The starting design is a 126-residue nanobody against a polymerase nucleotidyl transferase domain-containing protein from Alphaproteobacteria. All structures and outcomes here come from computed predictions of the interface, not from measurements.

Target sequence: MEKDAVIAKLREHEGELRAAGVQALSLFGSVARGDANEQSDVDVVVQLDDDVMGRGFDYFGSLAALKEKLEFILGKPVDIVSEPIHKPRLAKEIAKDRTLAF

Starting nanobody: QVQLVESGGGLVQAGGSLRLSCAASGRIFSIDAMGWYRQAPGKQRELVAAIMSDGSTNYGDFVKGRFTISRGNAKNTVYLQMNSLSVEDTAVYYCAAYSLYYYDGDRIRYSLASYWGQGTQVTVSS

Backbone model:
Amino acid sequence: MEKDAVIAKLREHEGELRAAGVQALSLFGSVARGDANEQSDVDVVVQLDDDVMGRGFDYFGSLAALKEKLEFILGKPVDIVSEPIHKPRLAKEIAKDRTLAF
Amino acid sequence: QVQLVESGGGLVQAGGSLRLSCAASGRIFSIDAMGWYRQAPGKQRELVAAIMSDGSTNYGDFVKGRFTISRGNAKNTVYLQMNSLSVEDTAVYYCAAYSLYYYDGDRIRYSLASYWGQGTQVTVSS
């Protein structure tokens, strides 16, 4: 799936995603670079609303549910990373090619 | 592949105790949280207890101090001590684990992975 098609699909579901706790969503990785193939995961980085997501174990469960929702919306496997990004190498890689969807 | 192996369920009289265990096995980079959910027929799955990698814990409101989650000596093993059981505690109890980083072949992926046990039945008789 092409970058612009992925962004369009995500924007169609923006209201649903914001209700699930997403304040901002960007693509990174192969889709954002334009070199994805049919077997590529869609890599997303999200800014999340802590009040909606919860804390502790609830946060992890909410993040898992959001991942599943994104996979349903996009019809492809999704890798999800939440901000703040604590791993320096990952933060650097995301910064290279991140593309805002909303 | 990471697998969760659960044990310790069964039938117990009201007021009694059970201890559940769950061990994560396989090629594991890290486990960031482990815990238990439960689900009774016709009800939504609900959090029972969890322990995070920093040792902090959280419990469902219905627990009311009756259950204690703890980390075992074996790597990636947790126990749930359940005391003062009542018929309302009857459910299938599922171990769950979350990892923000996991092996994909020789690569480390930086994404949420969730792992689930097959569930163990706890039945509390009056």

Numbering runs sequentially along each chain, not by an antibody scheme, and residues are the binder's unless marked as the target's. Side chains from all three CDRs and the framework gather around target Phe57 and Phe60. In CDR3, Leu112 rests on target helix residues Leu63 and Ala64, Tyr110 meets target Leu90, and Arg109 and Ser111 make polar contacts around target Asp79.

## Candidate 1

The replacements are tyrosine 110 to asparagine and leucine 112 to tryptophan, changing the CDR3 contacts with target Leu90, Leu63 and Ala64. The pair is predicted to weaken binding greatly, and no reliable pose emerges. Losing a ring at one site or crowding the other could be responsible.

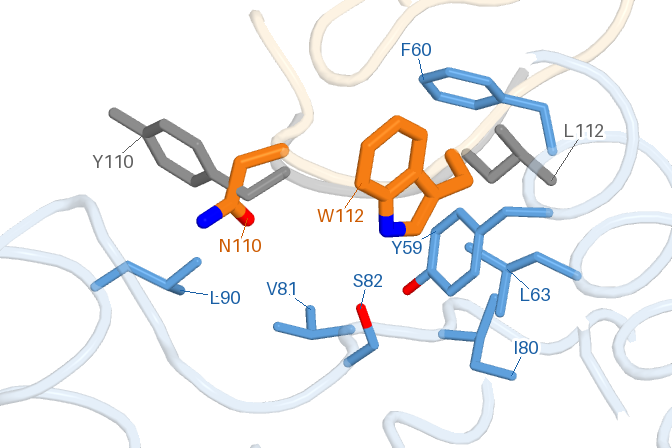
Tyrosine 110 to asparagine and leucine 112 to tryptophan, laid onto the earlier pose, with old side chains gray, new ones orange and target residues, including Phe60, Leu63 and Leu90, blue. In every panel, a dashed line is a polar contact in that particular model; some don't hold up in repeat predictions, and the text doesn't count them.

## Candidate 2

Alanine 33 to glutamate in CDR1 comes with serine 99 to threonine in CDR3. Ala33 touches target Phe57 and Phe60, while Ser99 has no steady partner. This is expected to be a much weaker binder. The complex cannot be modelled confidently, so contacts offer no explanation.

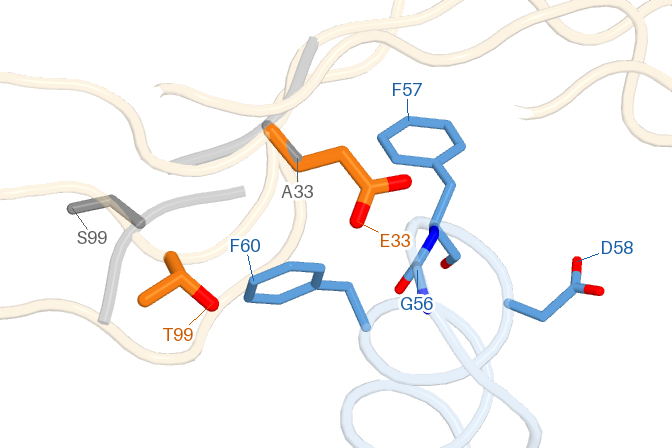
Alanine 33 to glutamate and serine 99 to threonine, laid onto the earlier pose near target Phe57, Asp58 and Phe60.

## Candidate 3

This candidate combines tyrosine 98 to methionine with leucine 112 to phenylalanine. Tyr98 lies against target Phe57, Phe60 and Gly61, and Leu112 against target Leu63 and Ala64. Predicted binding falls sharply, with no dependable pose. The target helix may need the original shapes, a ring at 98 and a branched chain at 112.

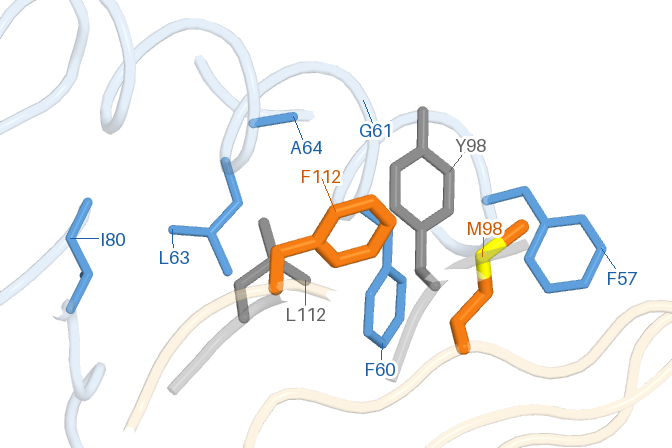
Leucine 112 to phenylalanine and tyrosine 98 to methionine, with target Phe57, Phe60, Leu63 and Ala64.

## Candidate 4

The replacements are methionine 52 to isoleucine, tyrosine 102 to phenylalanine and serine 114 to glutamate. Met52 in CDR2 contacts target Gly56 and Phe57; the other two graze target Asp79 and Ala64, respectively. The set is predicted to be harmless but no help, and is not kept. Ile52 adds contact with target Phe60, Phe102 has no steady partner, and Glu114 approaches the like-charged target Glu68, so small gains and costs may cancel.

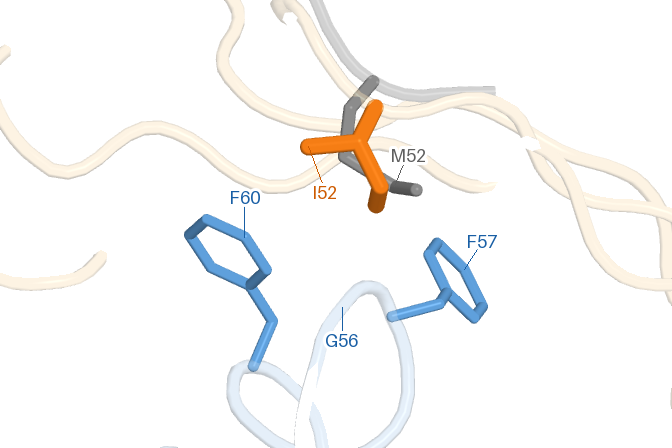
Methionine 52 to isoleucine, with target Gly56, Phe57 and Phe60.

## Candidate 5

In CDR1, aspartate 32 to leucine joins alanine 33 to leucine. Both old residues touch target Phe60, and Ala33 also meets target Phe57. The change is predicted to be very harmful and leaves the pose uncertain. Although leucine generally suits aromatic neighbours, two may not fit here.

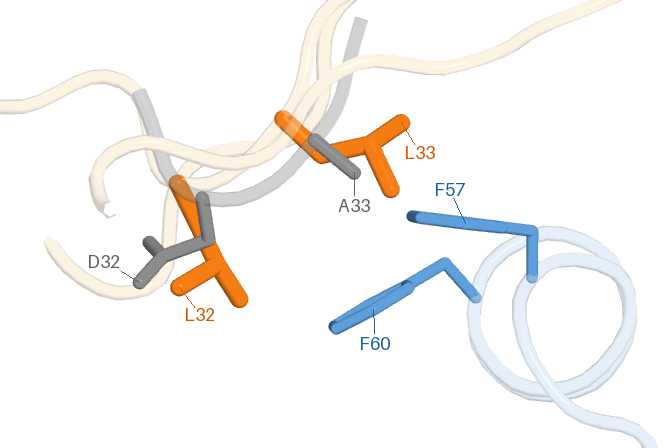
Alanine 33 to leucine and aspartate 32 to leucine, beside target Phe57 and Phe60.

## Candidate 6

Here the changes are tyrosine 98 to methionine, serine 111 to methionine and serine 114 to leucine. Tyr98 sits on the patch around target Phe60, Ser111 hydrogen-bonds to target Asp79 and the backbone of target Ile80, and Ser114 brushes target Ala64. Much weaker binding is expected, and no trustworthy pose results. Losing the ring or the hydroxyl bonds could each contribute.

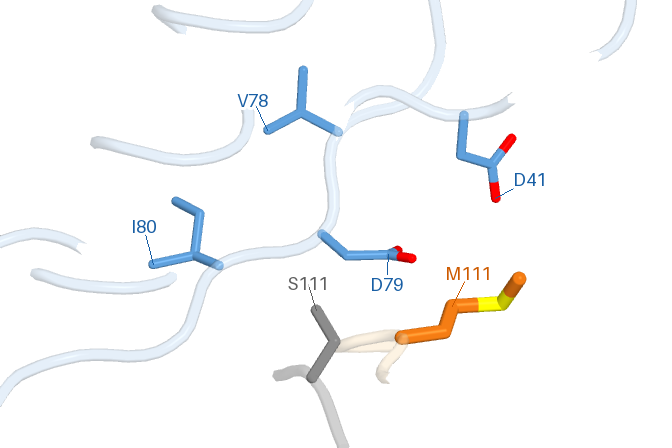
Serine 111 to methionine, near target Asp41, Asp79 and Ile80.

## Candidate 7

Alanine 33 to glutamate is now paired with leucine 100 to methionine. Both old side chains contact target Phe60, with Ala33 also on target Phe57. The pair is predicted to strengthen binding and becomes the working design.

Both positions still touch target Phe60, Met100 and Tyr110 reach target Val81, and Tyr101 hydrogen-bonds to target Lys87, while Met52 leaves target Phe57. The added packing may outweigh placing Glu33 near the like-charged target Asp58. Since glutamate is tolerated here, suspicion for candidate 2 shifts toward Thr99.

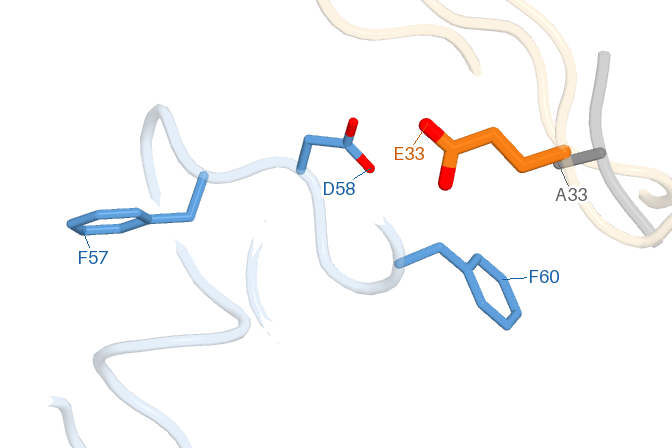
Alanine 33 to glutamate, with target Phe57, Asp58 and Phe60.

## Candidate 8

This one makes glutamate 33 to histidine, arginine 109 to lysine and serine 111 to histidine. Glu33 touches target Phe60, Arg109 forms salt bridges with target Asp43 and Asp79, and Ser111 bonds to target Asp79 and Ile80. It is expected to be a weaker binder than the working design. His33 contacts target Phe57 and Phe60, and His111 still bonds to target Asp79. However, Lys109 makes no salt bridges and Leu112 loses a backbone hydrogen bond to target Ile80, suggesting a looser hold on that strand.

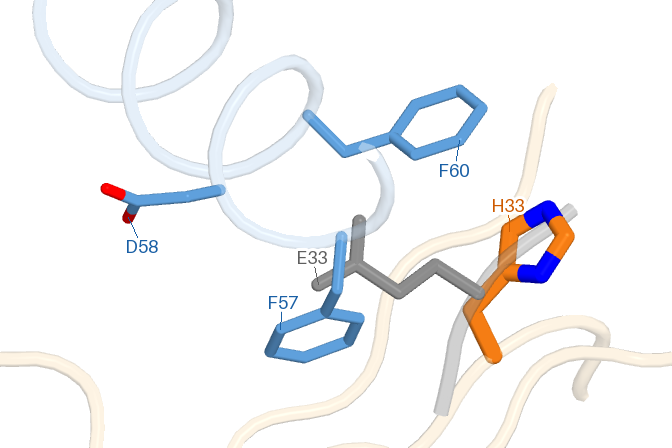
Glutamate 33 to histidine, with target Phe57, Asp58 and Phe60.

## Candidate 9

Serine 30 to lysine accompanies tyrosine 98 to phenylalanine. Ser30 has no steady partner, whereas Tyr98 covers target Phe60, Gly61 and Ala64. Together they are predicted to be helpful, and both are carried forward. Phe98 stays on target Phe60 and Ala64, Tyr110 gains target Lys87, and Leu112 gains target Phe60. Dropping the hydroxyl may let CDR3 settle better on this nonpolar surface, though Lys30, still out of contact, cannot be excluded.

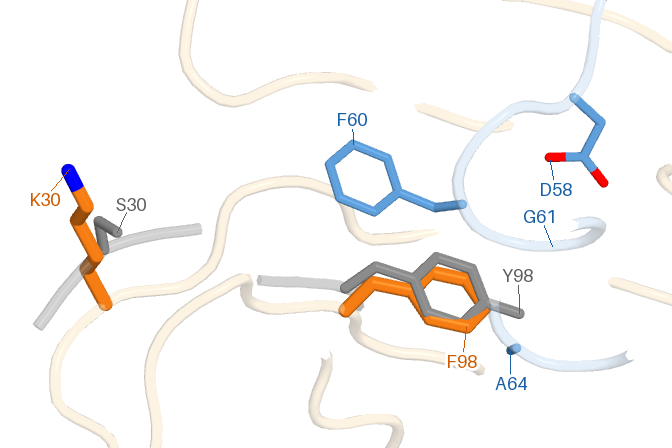
Tyrosine 98 to phenylalanine and serine 30 to lysine, with target Phe60, Gly61 and Ala64.

## Candidate 10

The replacements are aspartate 32 to serine, arginine 109 to serine and tyrosine 110 to phenylalanine. Asp32 touches target Phe60, Arg109 pairs with target Asp43 and Asp79, and Tyr110 contacts target Val81, Lys87 and Leu90. Binding is predicted to weaken. The pose shifts, with Ser32 still on target Phe60 and Phe110 against target Phe28, Asp79, Ile80, Val81 and Leu90. That wider contact apparently does not repay the lost salt bridges and the lost hydrogen bonds from Tyr101 and Tyr102.

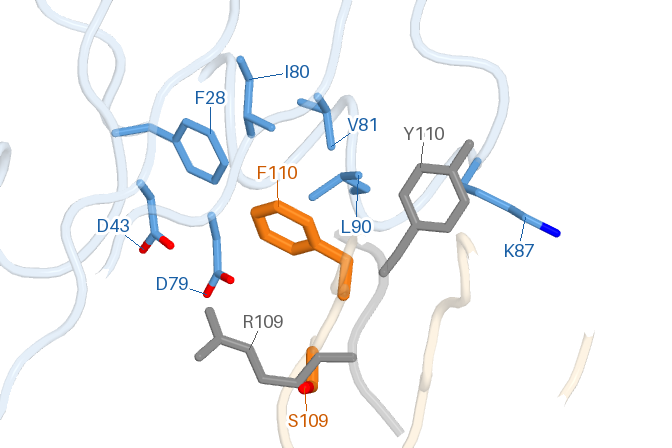
Tyrosine 110 to phenylalanine and arginine 109 to serine, among target Phe28, Asp43, Asp79, Val81 and Leu90.

## Candidate 11

Tyrosine 110 to valine is tried with serine 114 to glycine. Tyr110 spans target Val81, Lys87 and Leu90, while Ser114 skims target Ala64. The combination is predicted to be harmful. Val110 only grazes target Asp79 and Val81, and Gly114 has no steady contact. Valine is probably too short to fill the ring's place.

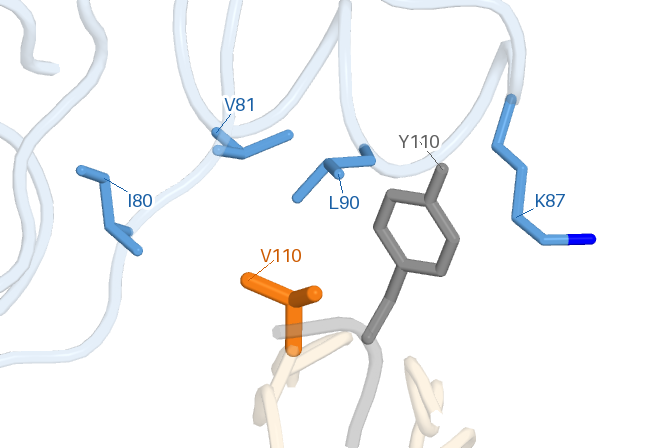
Tyrosine 110 to valine, with target Val81, Lys87 and Leu90.

## Candidate 12

CDR3 receives arginine 109 to glycine, tyrosine 110 to tryptophan and leucine 112 to valine. Arg109 holds the two target aspartates, Tyr110 the patch around target Leu90, and Leu112 target Phe60, Leu63, Ala64 and Ile80. A far weaker binder is expected, with no reliable placement. Disturbing three neighbouring anchors may simply be too much.

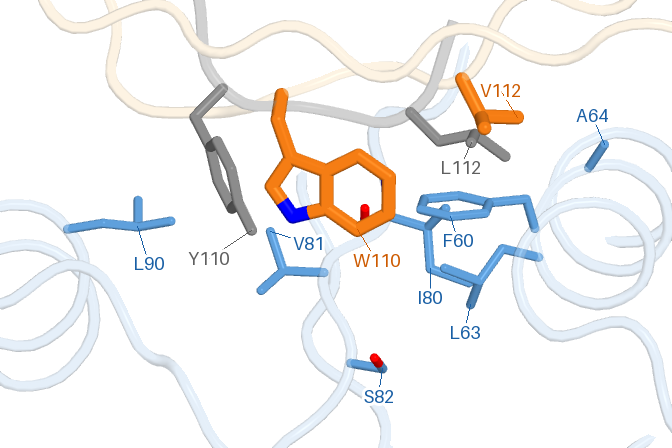
Leucine 112 to valine and tyrosine 110 to tryptophan, near target Leu63, Ala64, Val81 and Leu90.

## Candidate 13

This candidate carries glutamate 33 to isoleucine, arginine 109 to leucine and serine 111 to glycine. Glu33 lies on target Phe60, and the other two both engage target Asp79. The set is predicted to weaken binding greatly. No pose is convincing, plausibly because two polar partners for that aspartate disappear together.

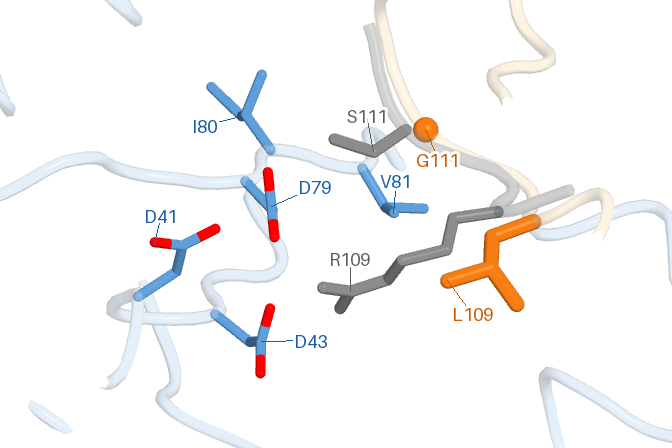
Serine 111 to glycine and arginine 109 to leucine, with target Asp41, Asp43, Asp79 and Ile80.

## Candidate 14

The changes are asparagine 58 to isoleucine, serine 111 to threonine and alanine 113 to tyrosine. The binder's Asn58, in CDR2, lightly touches target Gly56, Phe57 and Asp58; Ser111 bonds to target Asp79 and Ile80; Ala113 has no steady partner. This is expected to be a stronger binder and becomes the working design.

Ile58 rests against target Gly56 and Asp58, Glu33 hydrogen-bonds to the backbone of target Gly61, and Phe98 and Tyr102 gain packing. These gains may outweigh Thr111 merely brushing target Asp79 and the contacts lost by Met100 and Tyr101. Tyr113 stays out of contact, and no replacement can be credited alone.

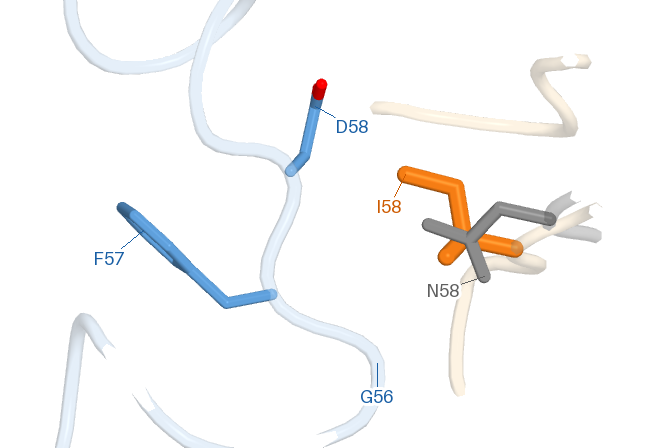
Asparagine 58 to isoleucine, with target Gly56, Phe57 and Asp58.

## Candidate 15

Isoleucine 58 to leucine comes with leucine 112 to tyrosine. Ile58 contacts target Gly56 and Asp58, and Leu112 target Leu63 and Ala64. The pair is predicted to be very harmful, and the pose becomes uncertain. Position 112 is the likelier cause, since candidates with tryptophan, phenylalanine or valine there fare similarly.

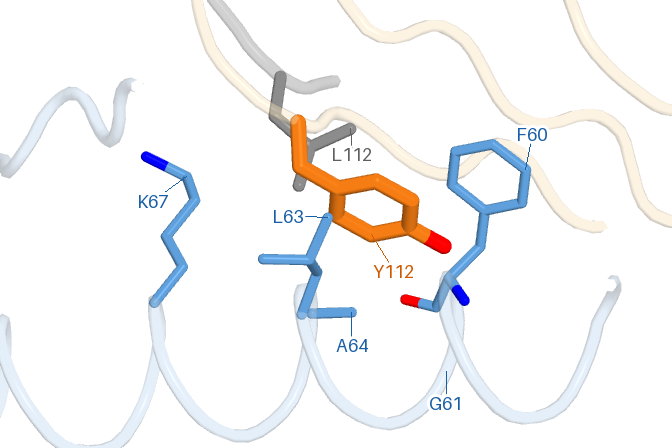
Leucine 112 to tyrosine, near target Phe60, Leu63, Ala64 and Lys67.

## Candidate 16

Two starting residues return through isoleucine 58 to asparagine and methionine 100 to leucine. Ile58 sits on target Gly56 and Asp58, while Met100 now only grazes target Phe60, Leu63 and Ile80. Weaker binding is predicted. Asn58 bonds to the backbone of target Phe57 and Leu100 brushes target Phe60, but Glu33 loses its bond to target Gly61. Packing at 58 may be worth more than a hydrogen bond, though position 100 could also matter.

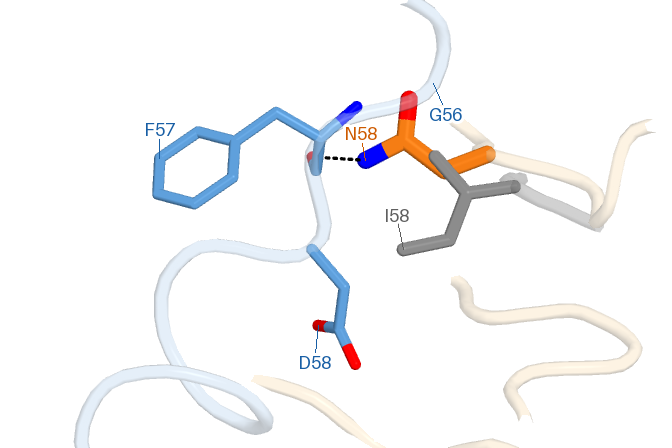
Isoleucine 58 to asparagine, with target Gly56, Phe57 and Asp58.

## Candidate 17

The replacements are serine 99 to threonine, threonine 111 to serine and serine 114 to proline. Ser99 has no steady contact, Thr111 skims target Asp79, and Ser114 skims target Ala64. The result is expected to be a much weaker binder, without a dependable pose. Such light contacts do not explain the drop. Proline or Thr99, also present in candidate 2, may distort CDR3.

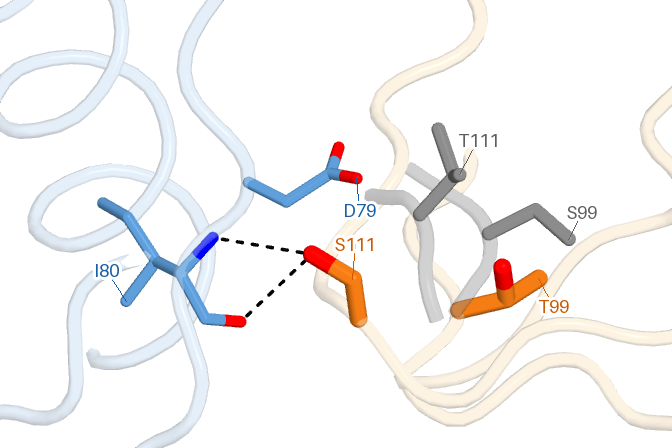
Threonine 111 to serine and serine 99 to threonine, with target Asp79 and Ile80.

## Candidate 18

Aspartate 106 to glutamine is combined with tyrosine 110 to tryptophan. The Asp106 backbone hydrogen-bonds to target Arg89, and Tyr110 lies on target Val81 and Leu90. This is predicted to weaken binding. Trp110 keeps both contacts, but Gln106 disengages and Tyr102 leaves target Leu90. Removing an acid near the arginine or enlarging the ring could unsettle the loop.

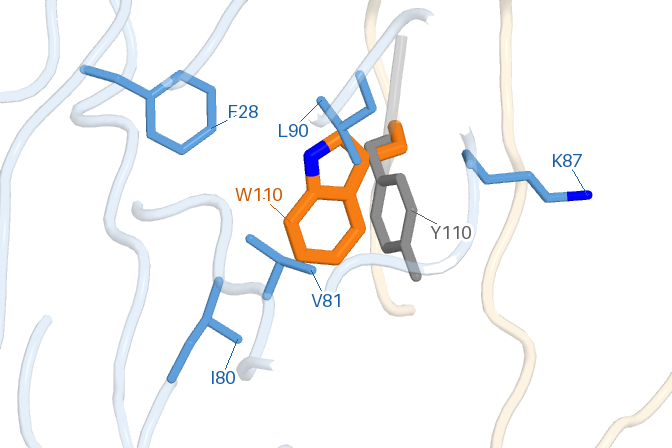
Tyrosine 110 to tryptophan, among target Phe28, Val81, Lys87 and Leu90.

## The resulting design

Candidate 14 is the best overall, with a confidently modelled interface and much stronger predicted binding than the start. It carries Lys30, Glu33, Ile58, Phe98, Met100, Thr111 and Tyr113.

Final sequence: QVQLVESGGGLVQAGGSLRLSCAASGRIFKIDEMGWYRQAPGKQRELVAAIMSDGSTIYGDFVKGRFTISRGNAKNTVYLQMNSLSVEDTAVYYCAAFSMYYYDGDRIRYTLYSYWGQGTQVTVSS

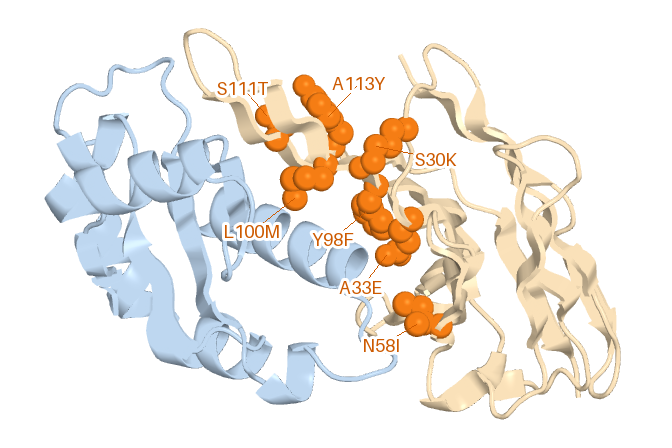
The whole final complex, with the target pale blue, the binder pale orange and side chains that differ from the start as orange spheres.

Because replacements always come in groups, preferences at single positions are inferences. The predictions favor close packing along the target helix from Phe60 to Ala64, supplied by Asp32, Glu33, a phenyl ring at 98 and leucine at 112. Beside it, they favor isoleucine at binder position 58, against target Gly56 and Asp58. A second patch, target Val81, Lys87, Arg89 and Leu90, is covered by Tyr110, Tyr102 and Ile108. Polar contacts complete the interface: Asp104 and the backbone at 105 and 106 engage target Arg89, while framework Tyr37 and Arg45 meet target Asp58 and Glu68, respectively.

The predictions disfavor every tested candidate that replaces Leu112, Tyr110 or Arg109, although the Arg109 salt bridges are not among the final design's steady contacts. They also argue against methionine at 98, threonine at 99 and paired leucines at 32 and 33, and for keeping a small hydroxyl side chain at 111.